Mutating a minibinder against Alicyclobacillus thioredoxin

On thioredoxin from Alicyclobacillus, two helices and a short loop form a patch of hydrophobic side chains bordered by charged ones. A 65-residue minibinder with three helices covers this surface. Every structure and binding outcome here is a computed prediction, with nothing measured in an experiment.

Target sequence: MFTQLISLDDAQLSLLPPQSLLFLHTPLCGTCQVARRMLEVIVAMRSDIPLFEADANFVPATLHAWQIASVPALVYLVHGQVEAVQYAFSGVAELADRIARFLDGHADI

Starting binder: RSEEEEAKELFAAFKRYVKEKAENTGDKELARDLIRFAEEAYRYFKENDASLEEIKRFFSFFFRR

Here is the predicted structure of the unmutated complex.
Amino acid sequence: MFTQLISLDDAQLSLLPPQSLLFLHTPLCGTCQVARRMLEVIVAMRSDIPLFEADANFVPATLHAWQIASVPALVYLVHGQVEAVQYAFSGVAELADRIARFLDGHADI
Amino acid sequence: RSEEEEAKELFAAFKRYVKEKAENTGDKELARDLIRFAEEAYRYFKENDASLEEIKRFFSFFFRR
């Protein structure tokens, strides 16, 4: 399930699971809606995926610090640190494969 | 049996699993998107010449028992 975050300060980031996914979006963003739908399908297949979301308008300092270029963005977090940022949402299978590799592979890293 | 045959069997099993999830949701839009996901997964791994090991890793993530 997508858990909504309204802040991304160091305290909030320290509370996240060791591997976490953060979906960044804004209201009235058509490409964000497409990306969200892909993530919804993936979570329907496995509901315990540690997926969070935040409205980019509420976290501008974090977006600046992380150098987020645009939304939609999927941020791959390891112990609250940015491991990767994904802007391309080409297909649900490719997205699912990358998420599965991150969660299985980084569970061992 | 060959790696190619085993991969085809895994995708067939995956499609059956996804179809059952789709039939049990009661949400027609989600069901349609789940079916599309299963079909796209086959195409994605085929187009990328994925190894059997890569395919098994992907499916074990979603089949968790």

Each mutant is built on, and compared with, the best design so far, called the reference. Mutations are always in the binder, and the residues named as its contacts belong to the target.

The first mutant pairs Val18Ala with Arg36Glu. Val18, in helix 1, rests on the target's Met45, while Arg36, in helix 2, has no stable contact. The pair is predicted to be advantageous, and this mutant becomes the reference. Ala18 still meets Met45, and Glu36 stays out of the interface. The binder's Tyr17 gains a hydrogen bond to the Met45 backbone, its Glu29 a backbone hydrogen bond to Arg37, and its Leu34 a contact with Val41. The smaller alanine may let the helices settle closer, though neither mutation is tested alone.

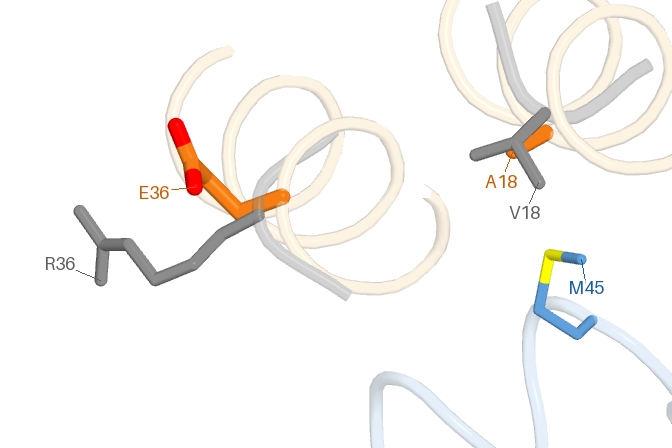
Val18Ala and Arg36Glu with Met45, showing old side chains in gray, new ones in orange and the target in blue. The close-ups each come from a single predicted structure, whose polar contacts are dashed; the text goes by what most predictions agree on, which may be fewer bonds.

Next come Phe14Leu, Leu34Ala and Arg64Lys. Phe14 touches Met45, Leu34 covers the target's Val41, Ala44 and Met45, and Arg64 forms a salt bridge with Asp104 while lying near Arg46. Together they are predicted to be strongly damaging. Leu14 keeps its contact and Lys64 the salt bridge, but Ala34 only grazes the surface, and the binder's Lys21 leaves Met45. Lost hydrophobic coverage is a likely cause.

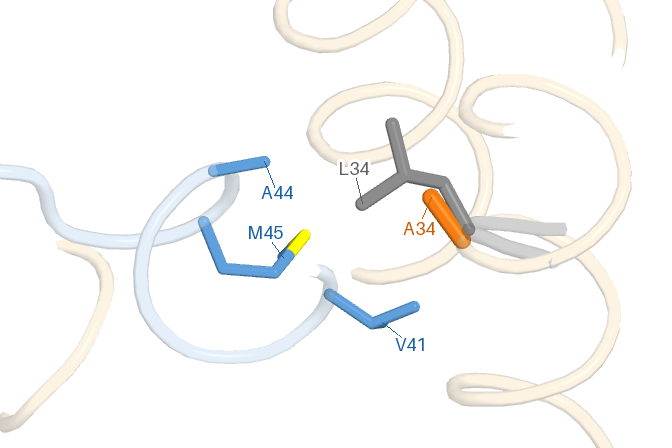
Leu34Ala with the target's Val41, Ala44 and Met45.

Leu34Gln and Phe58Glu replace that same leucine and a helix 3 ring lying against Ala96 and Asp97. This mutant is predicted to be severely deleterious. It cannot be placed reliably on the target. Plausibly, glutamine suits the nonpolar patch poorly and glutamate repels Asp97.

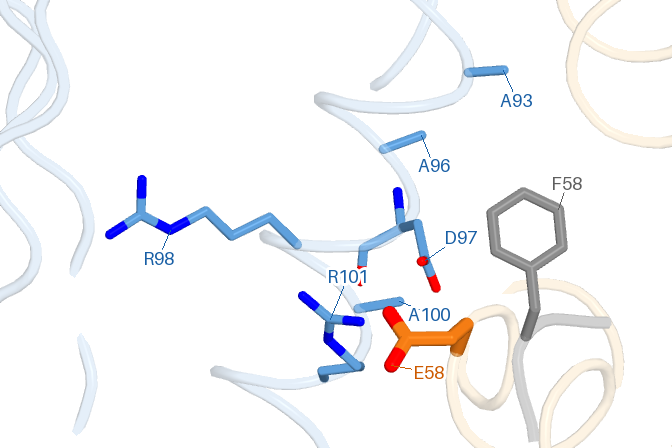
Phe58Glu overlaid on the reference pose, near the target's Ala96 and Asp97.

Phe37Gln, Glu40Leu and Arg65Trp follow. Phe37 spans both target helices, touching Val41, Met45, Val92, Ala93 and Ala96. The binder's Glu40 hydrogen bonds to the backbone of Val92 and Ala93, and its terminal Arg65 brushes Arg46 and Asp48. The predicted effect is very damaging. Gln37 retains only Val41 and Val92, Leu40 and Trp65 find no lasting partners, and the binder's Arg64 loses its salt bridge. Losing both the ring and the backbone bonds probably loosens helix 2.

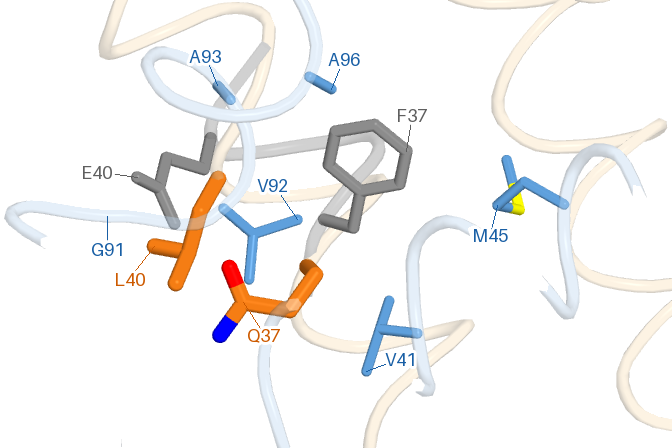
Phe37Gln and Glu40Leu with the target's Val41, Met45, Val92 and Ala93.

Ser60Asn changes a helix 3 residue with no regular contact, and Arg65Lys changes the tail beside Arg46 and Asp48. The pair is predicted to be neutral, so the reference stays. Neither new residue engages the target, which fits conservative changes at the margin.

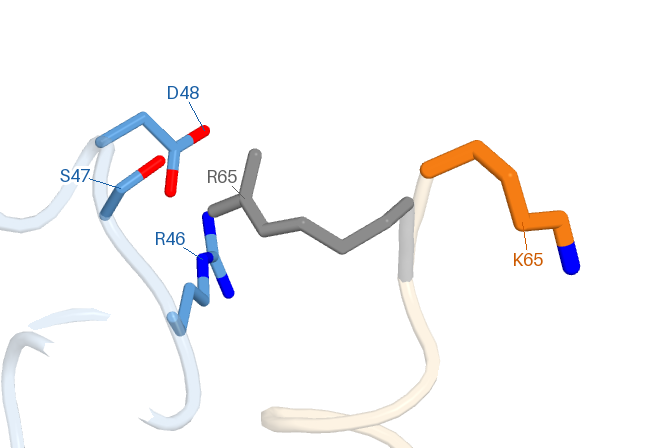
Arg65Lys beside the target's Arg46, Ser47 and Asp48.

Another mutant combines Asp27Glu, Asp33Gly and Phe37Lys. Asp27, in a loop, lightly touches the target's Arg37, Asp33 forms a salt bridge with it, and Phe37 lies across the hydrophobic patch. The set is predicted to be highly deleterious. No dependable binding arrangement emerges, perhaps because lysine brings a charge onto nonpolar surface while glycine destabilizes helix 2.

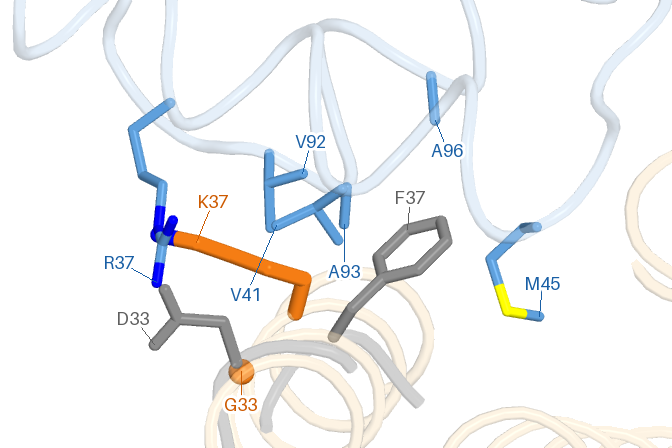
Phe37Lys and Asp33Gly overlaid on the reference pose, with the target's Arg37, Val41 and Met45.

Arg57Lys and Phe61Leu both fall in helix 3. Arg57 just reaches Asp104, while Phe61 nestles among Arg46, Ile49, Ala100 and Leu103. This pair is predicted to be damaging. Leu61 preserves a backbone hydrogen bond to Arg46 but packs against only Ile49 and Ala100. Lys57 takes over the Asp104 salt bridge from the binder's Arg64. With one bridge traded for another, the less completely filled pocket seems the likelier cost.

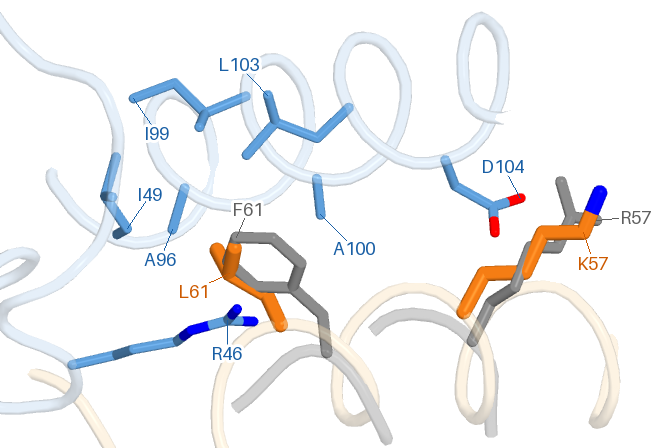
Phe61Leu and Arg57Lys with the target's Arg46, Ile49, Ala100, Leu103 and Asp104.

Asp33Tyr, Glu40Asp and Phe61Asp alter, respectively, the partner of the target's Arg37, the link to the Val92 and Ala93 backbone, and the ring beside Ile49. They are predicted to be strongly deleterious. The binder adopts a different pose, with Tyr33 skimming the target's Thr31 and Val34, Asp40 against Val92, and Asp61 disengaged. Aspartate is probably a poor match for the largely nonpolar pocket, although all three mutations may contribute.

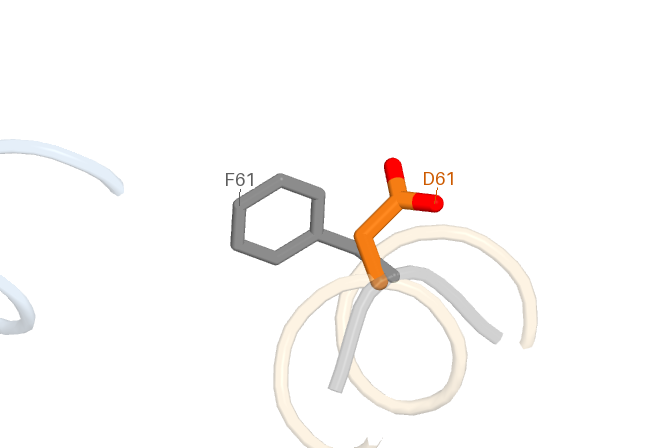
Phe61Asp, with the reference binder overlaid on the mutant's pose.

Asp33Leu and Ala41Val arrive with Ser60Asn. Asp33 pairs with the target's Arg37, Ala41 scarcely reaches Ala93, and Ser60 has no steady partner. The combination is predicted to be beneficial, and all three mutations enter the reference. Leu33 now lies on the target's Val41, and the binder's own Val41 sits against Ala93. The binder's Glu29 gives up its hydrogen bond, and its Leu30 leaves Ala44. Added hydrophobic packing probably outweighs these losses and that of the salt bridge, since Asn60 makes no contact and appeared earlier in a neutral mutant.

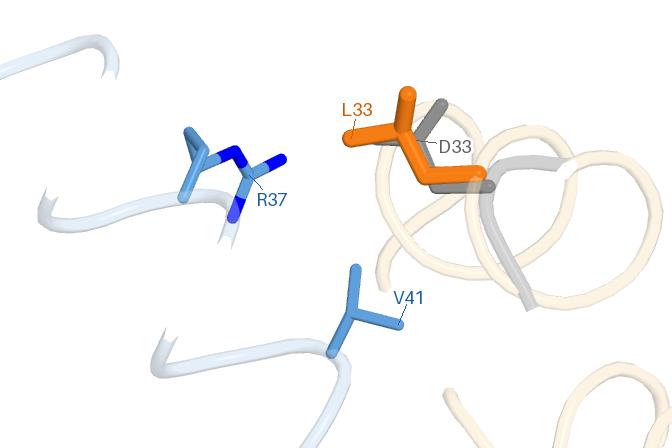
Asp33Leu with the target's Arg37 and Val41.

Leu30Ile and Phe37Asn change a leucine on the target's Glu40 and Val41 and the ring spanning both target helices. A heavily damaging effect is predicted. Ile30 shifts toward Arg37, while Asn37 touches Val92 and hydrogen bonds to the Ala93 backbone. The binder's Tyr17 and Ala18 both lose Met45, suggesting that the disturbance in helix 2 spreads to helix 1.

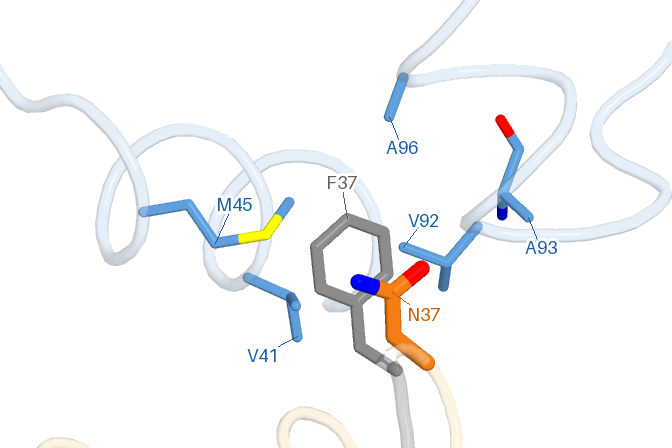
Phe37Asn with the target's Val41, Met45, Val92, Ala93 and Ala96.

Leu34Ala and Arg64Lys return, now with Phe62Met. Leu34 covers the target's Val41, Ala44 and Met45, Arg64 is free in this reference, and Phe62 fits among Ile42, Met45, Arg46 and Ala96. The mutant is predicted to be very deleterious. Ala34 hardly reaches the target, Met62 holds only Met45, and the binder's Phe14 and Ala18 disengage. New contacts, including Lys64 against Arg46 and Asp48, apparently cannot replace the central packing.

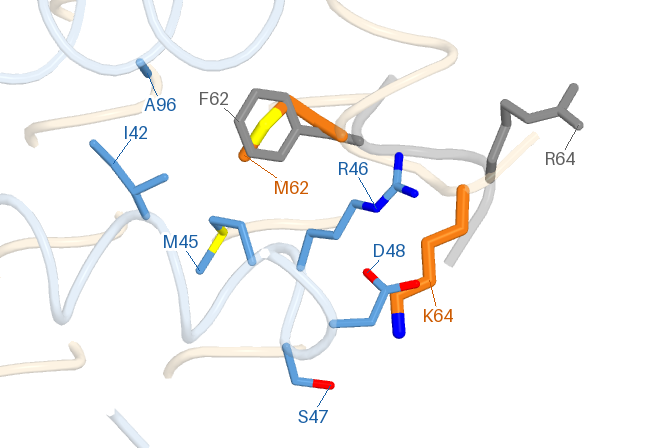
Phe62Met and Arg64Lys with the target's Ile42, Met45, Arg46 and Asp48.

Phe37Leu and Phe58Ala swap two rings that share the target's Ala96 for smaller nonpolar groups. The change is predicted to be severely damaging. The binder's placement becomes too uncertain to read contacts from, but the result suggests that size and shape matter as well as hydrophobicity.

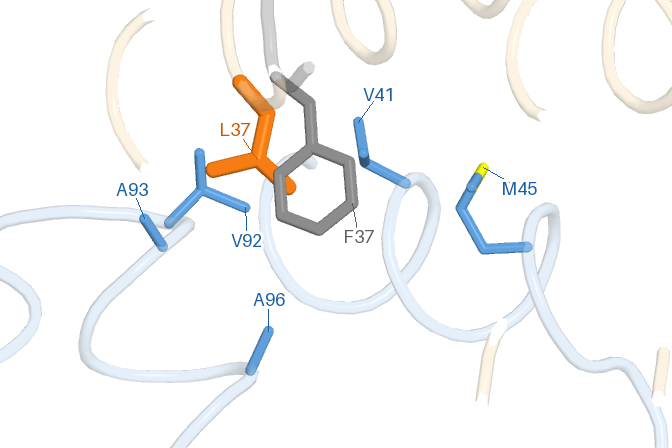
Phe37Leu overlaid on the reference pose, with the target's Val41, Met45 and Ala96.

The next mutant carries Tyr17Lys, Thr25Leu and Phe62Met. Tyr17 leans on Met45 and bonds to its backbone, Thr25 is an unengaged loop residue, and Phe62 occupies the pocket by Ile42. These mutations are predicted to be deleterious. Lys17 touches Met45 without the hydrogen bond, Leu25 brushes Ala44, and Met62 again reaches only Met45. The missing bond, the emptier pocket or both could be responsible.

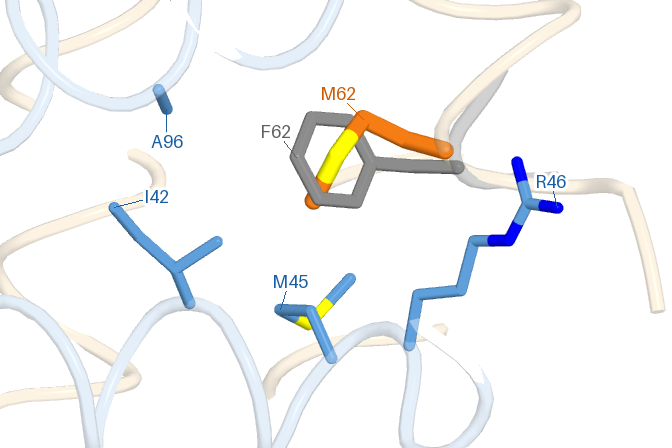
Phe62Met with the target's Ile42, Met45, Arg46 and Ala96.

Ala18Leu enlarges a side chain facing Met45, while Arg65Ser shortens one that skims Asp48. The pair is predicted to be strongly damaging. Leu18 keeps Met45 and Ser65 is free, but the binder's Tyr17 and Leu34 stop packing against Met45, and its Val41 leaves Ala93, even as its Glu40 regains backbone bonds. Leucine may act as a wedge, consistent with the earlier gain when this position shrank.

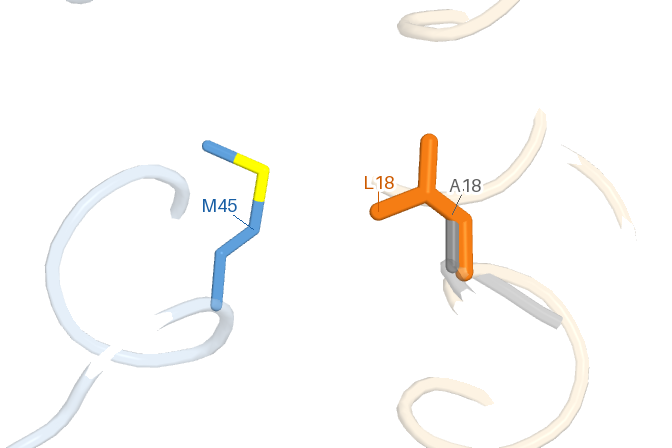
Ala18Leu with the target's Met45.

Leu33Lys, Phe45Arg and Phe62Ile replace residues resting on the target's Val41, Asp97 and Ile42 pocket, respectively. The prediction is a highly deleterious one. Lys33 moves to Arg37, and Ile62 retains only Met45. Arg45 forms a salt bridge with Asp97 but approaches the positive Arg101. Lost packing and neighboring like charges probably cost more than the bridge returns.

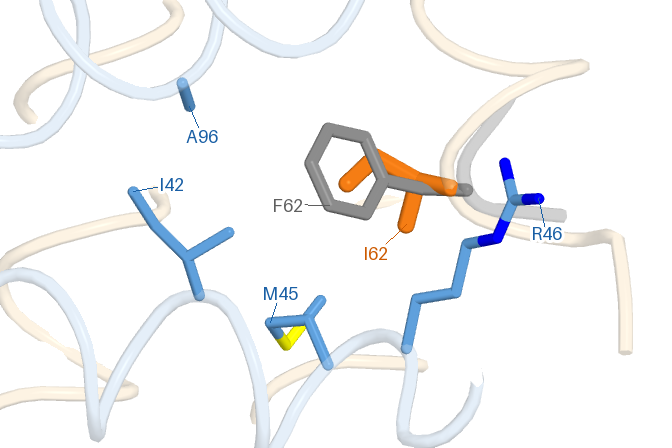
Phe62Ile with the target's Ile42, Met45, Arg46 and Ala96.

Leu34Ile, Phe37Pro and Glu40Asp run along helix 2, where Leu34 and Phe37 share the target's Val41 and Met45, and Glu40 now only grazes Val92 and Ala93. This set is predicted to be very damaging. Ile34 loses Met45, Pro37 touches only Val92, and Asp40 remains marginal. Proline likely does double harm by removing the ring and distorting the helix.

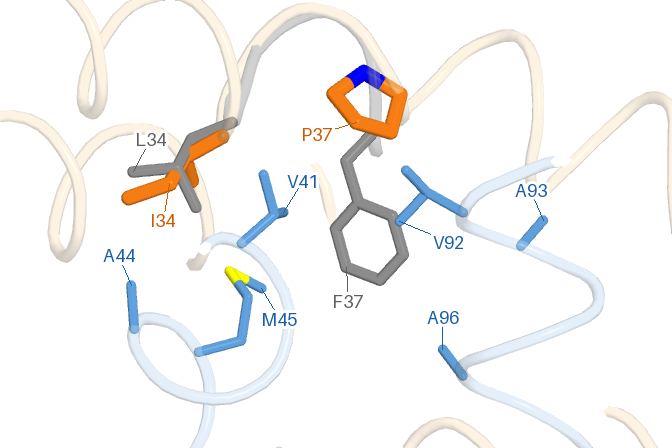
Phe37Pro and Leu34Ile with the target's Val41, Ala44, Met45 and Val92.

Glu29Tyr, Leu33Val and Leu34Phe sit early in the same helix. Glu29 lies against the target's Arg37, and both leucines touch its Val41. Together they are predicted to be severely deleterious. Val33 keeps its contact, but Tyr29 has none, and Phe34 holds only Ala44 and Met45. The binder's Asp27 also loses a salt bridge with Arg37. The bulkier ring may push this end of the helix out of position.

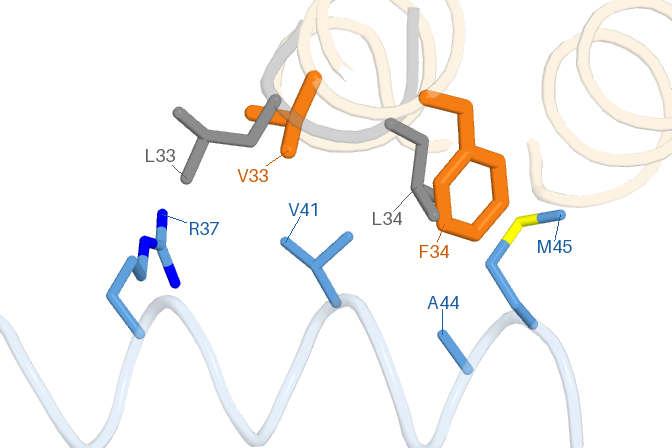
Leu34Phe and Leu33Val with the target's Arg37, Val41, Ala44 and Met45.

Glu54His changes a helix 3 residue without a stable partner, and Arg65Ala trims the tail near Asp48. The pair is predicted to be tolerated, leaving the reference unchanged. His54 hydrogen bonds to Asp97 and Ala65 meets Arg46, while the binder's Phe37 loses Ala93. These small gains and losses may cancel.

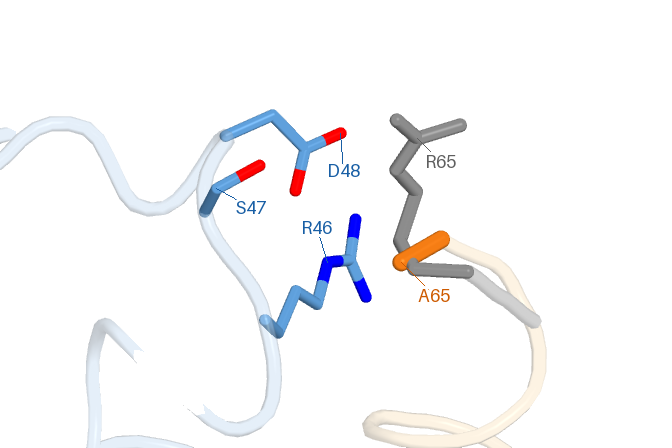
Arg65Ala with the target's Arg46, Ser47 and Asp48.

Arg57Phe removes a positive charge near the target's Arg101, and Phe62Tyr adds a hydroxyl to the ring in the Ile42 pocket. The predicted effect is neutral, and neither is carried forward. Phe57 lies across Ala100, Arg101 and Asp104. Tyr62 keeps the old ring's contacts, adds Ala100 and hydrogen bonds to the Ala96 backbone, while the binder's Phe37 loses Ala93. The pocket appears to accept either ring, though the contacts do not explain why the additions bring no gain.

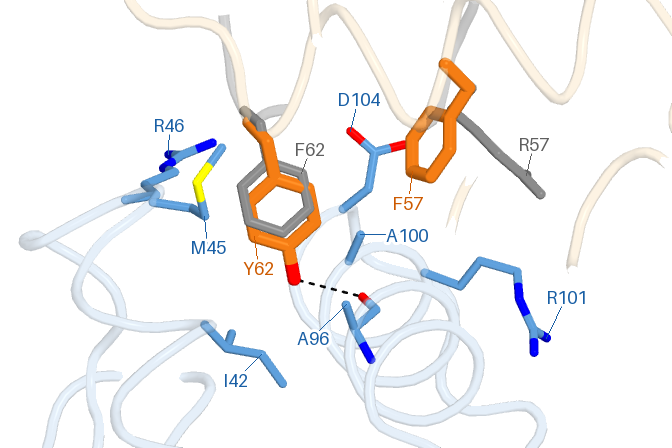
Phe62Tyr and Arg57Phe with the target's Ile42, Met45, Ala96, Arg101 and Asp104.

The best design overall carries Val18Ala, Asp33Leu, Arg36Glu, Ala41Val and Ser60Asn. It is predicted to be far better than the start, with a confidently modelled interface.

Final binder: RSEEEEAKELFAAFKRYAKEKAENTGDKELARLLIEFAEEVYRYFKENDASLEEIKRFFNFFFRR

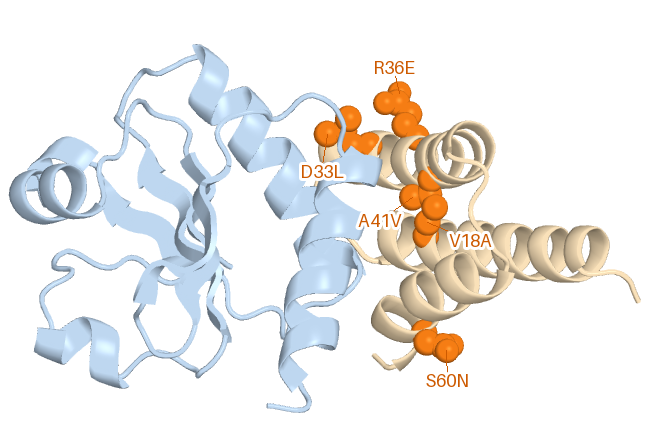
The final complex, with the target in pale blue, the binder in pale orange and mutated side chains as orange spheres.

Against this target, the predictions favor a closely fitted hydrophobic cover over its Val41, Met45 and Ala96. On the binder, that means phenylalanine at 37 to span the two target helices, leucine at 34, phenylalanines at 58 and 61, and phenylalanine or tyrosine at 62. Around the target's Met45, they favor a small residue at 18 and a hydrogen-bonding tyrosine at 17, while leucine at 33 and valine at 41 extend the nonpolar face. Binder positions 54, 57, 60 and 65 look more permissive.

Because the mutations come in groups, these preferences are inferences. The predictions nevertheless argue against shrinking the central side chains or giving them charges or amides, crowding positions 18 and 34, putting glycine or proline in helix 2, and trading central packing for salt bridges at the rim.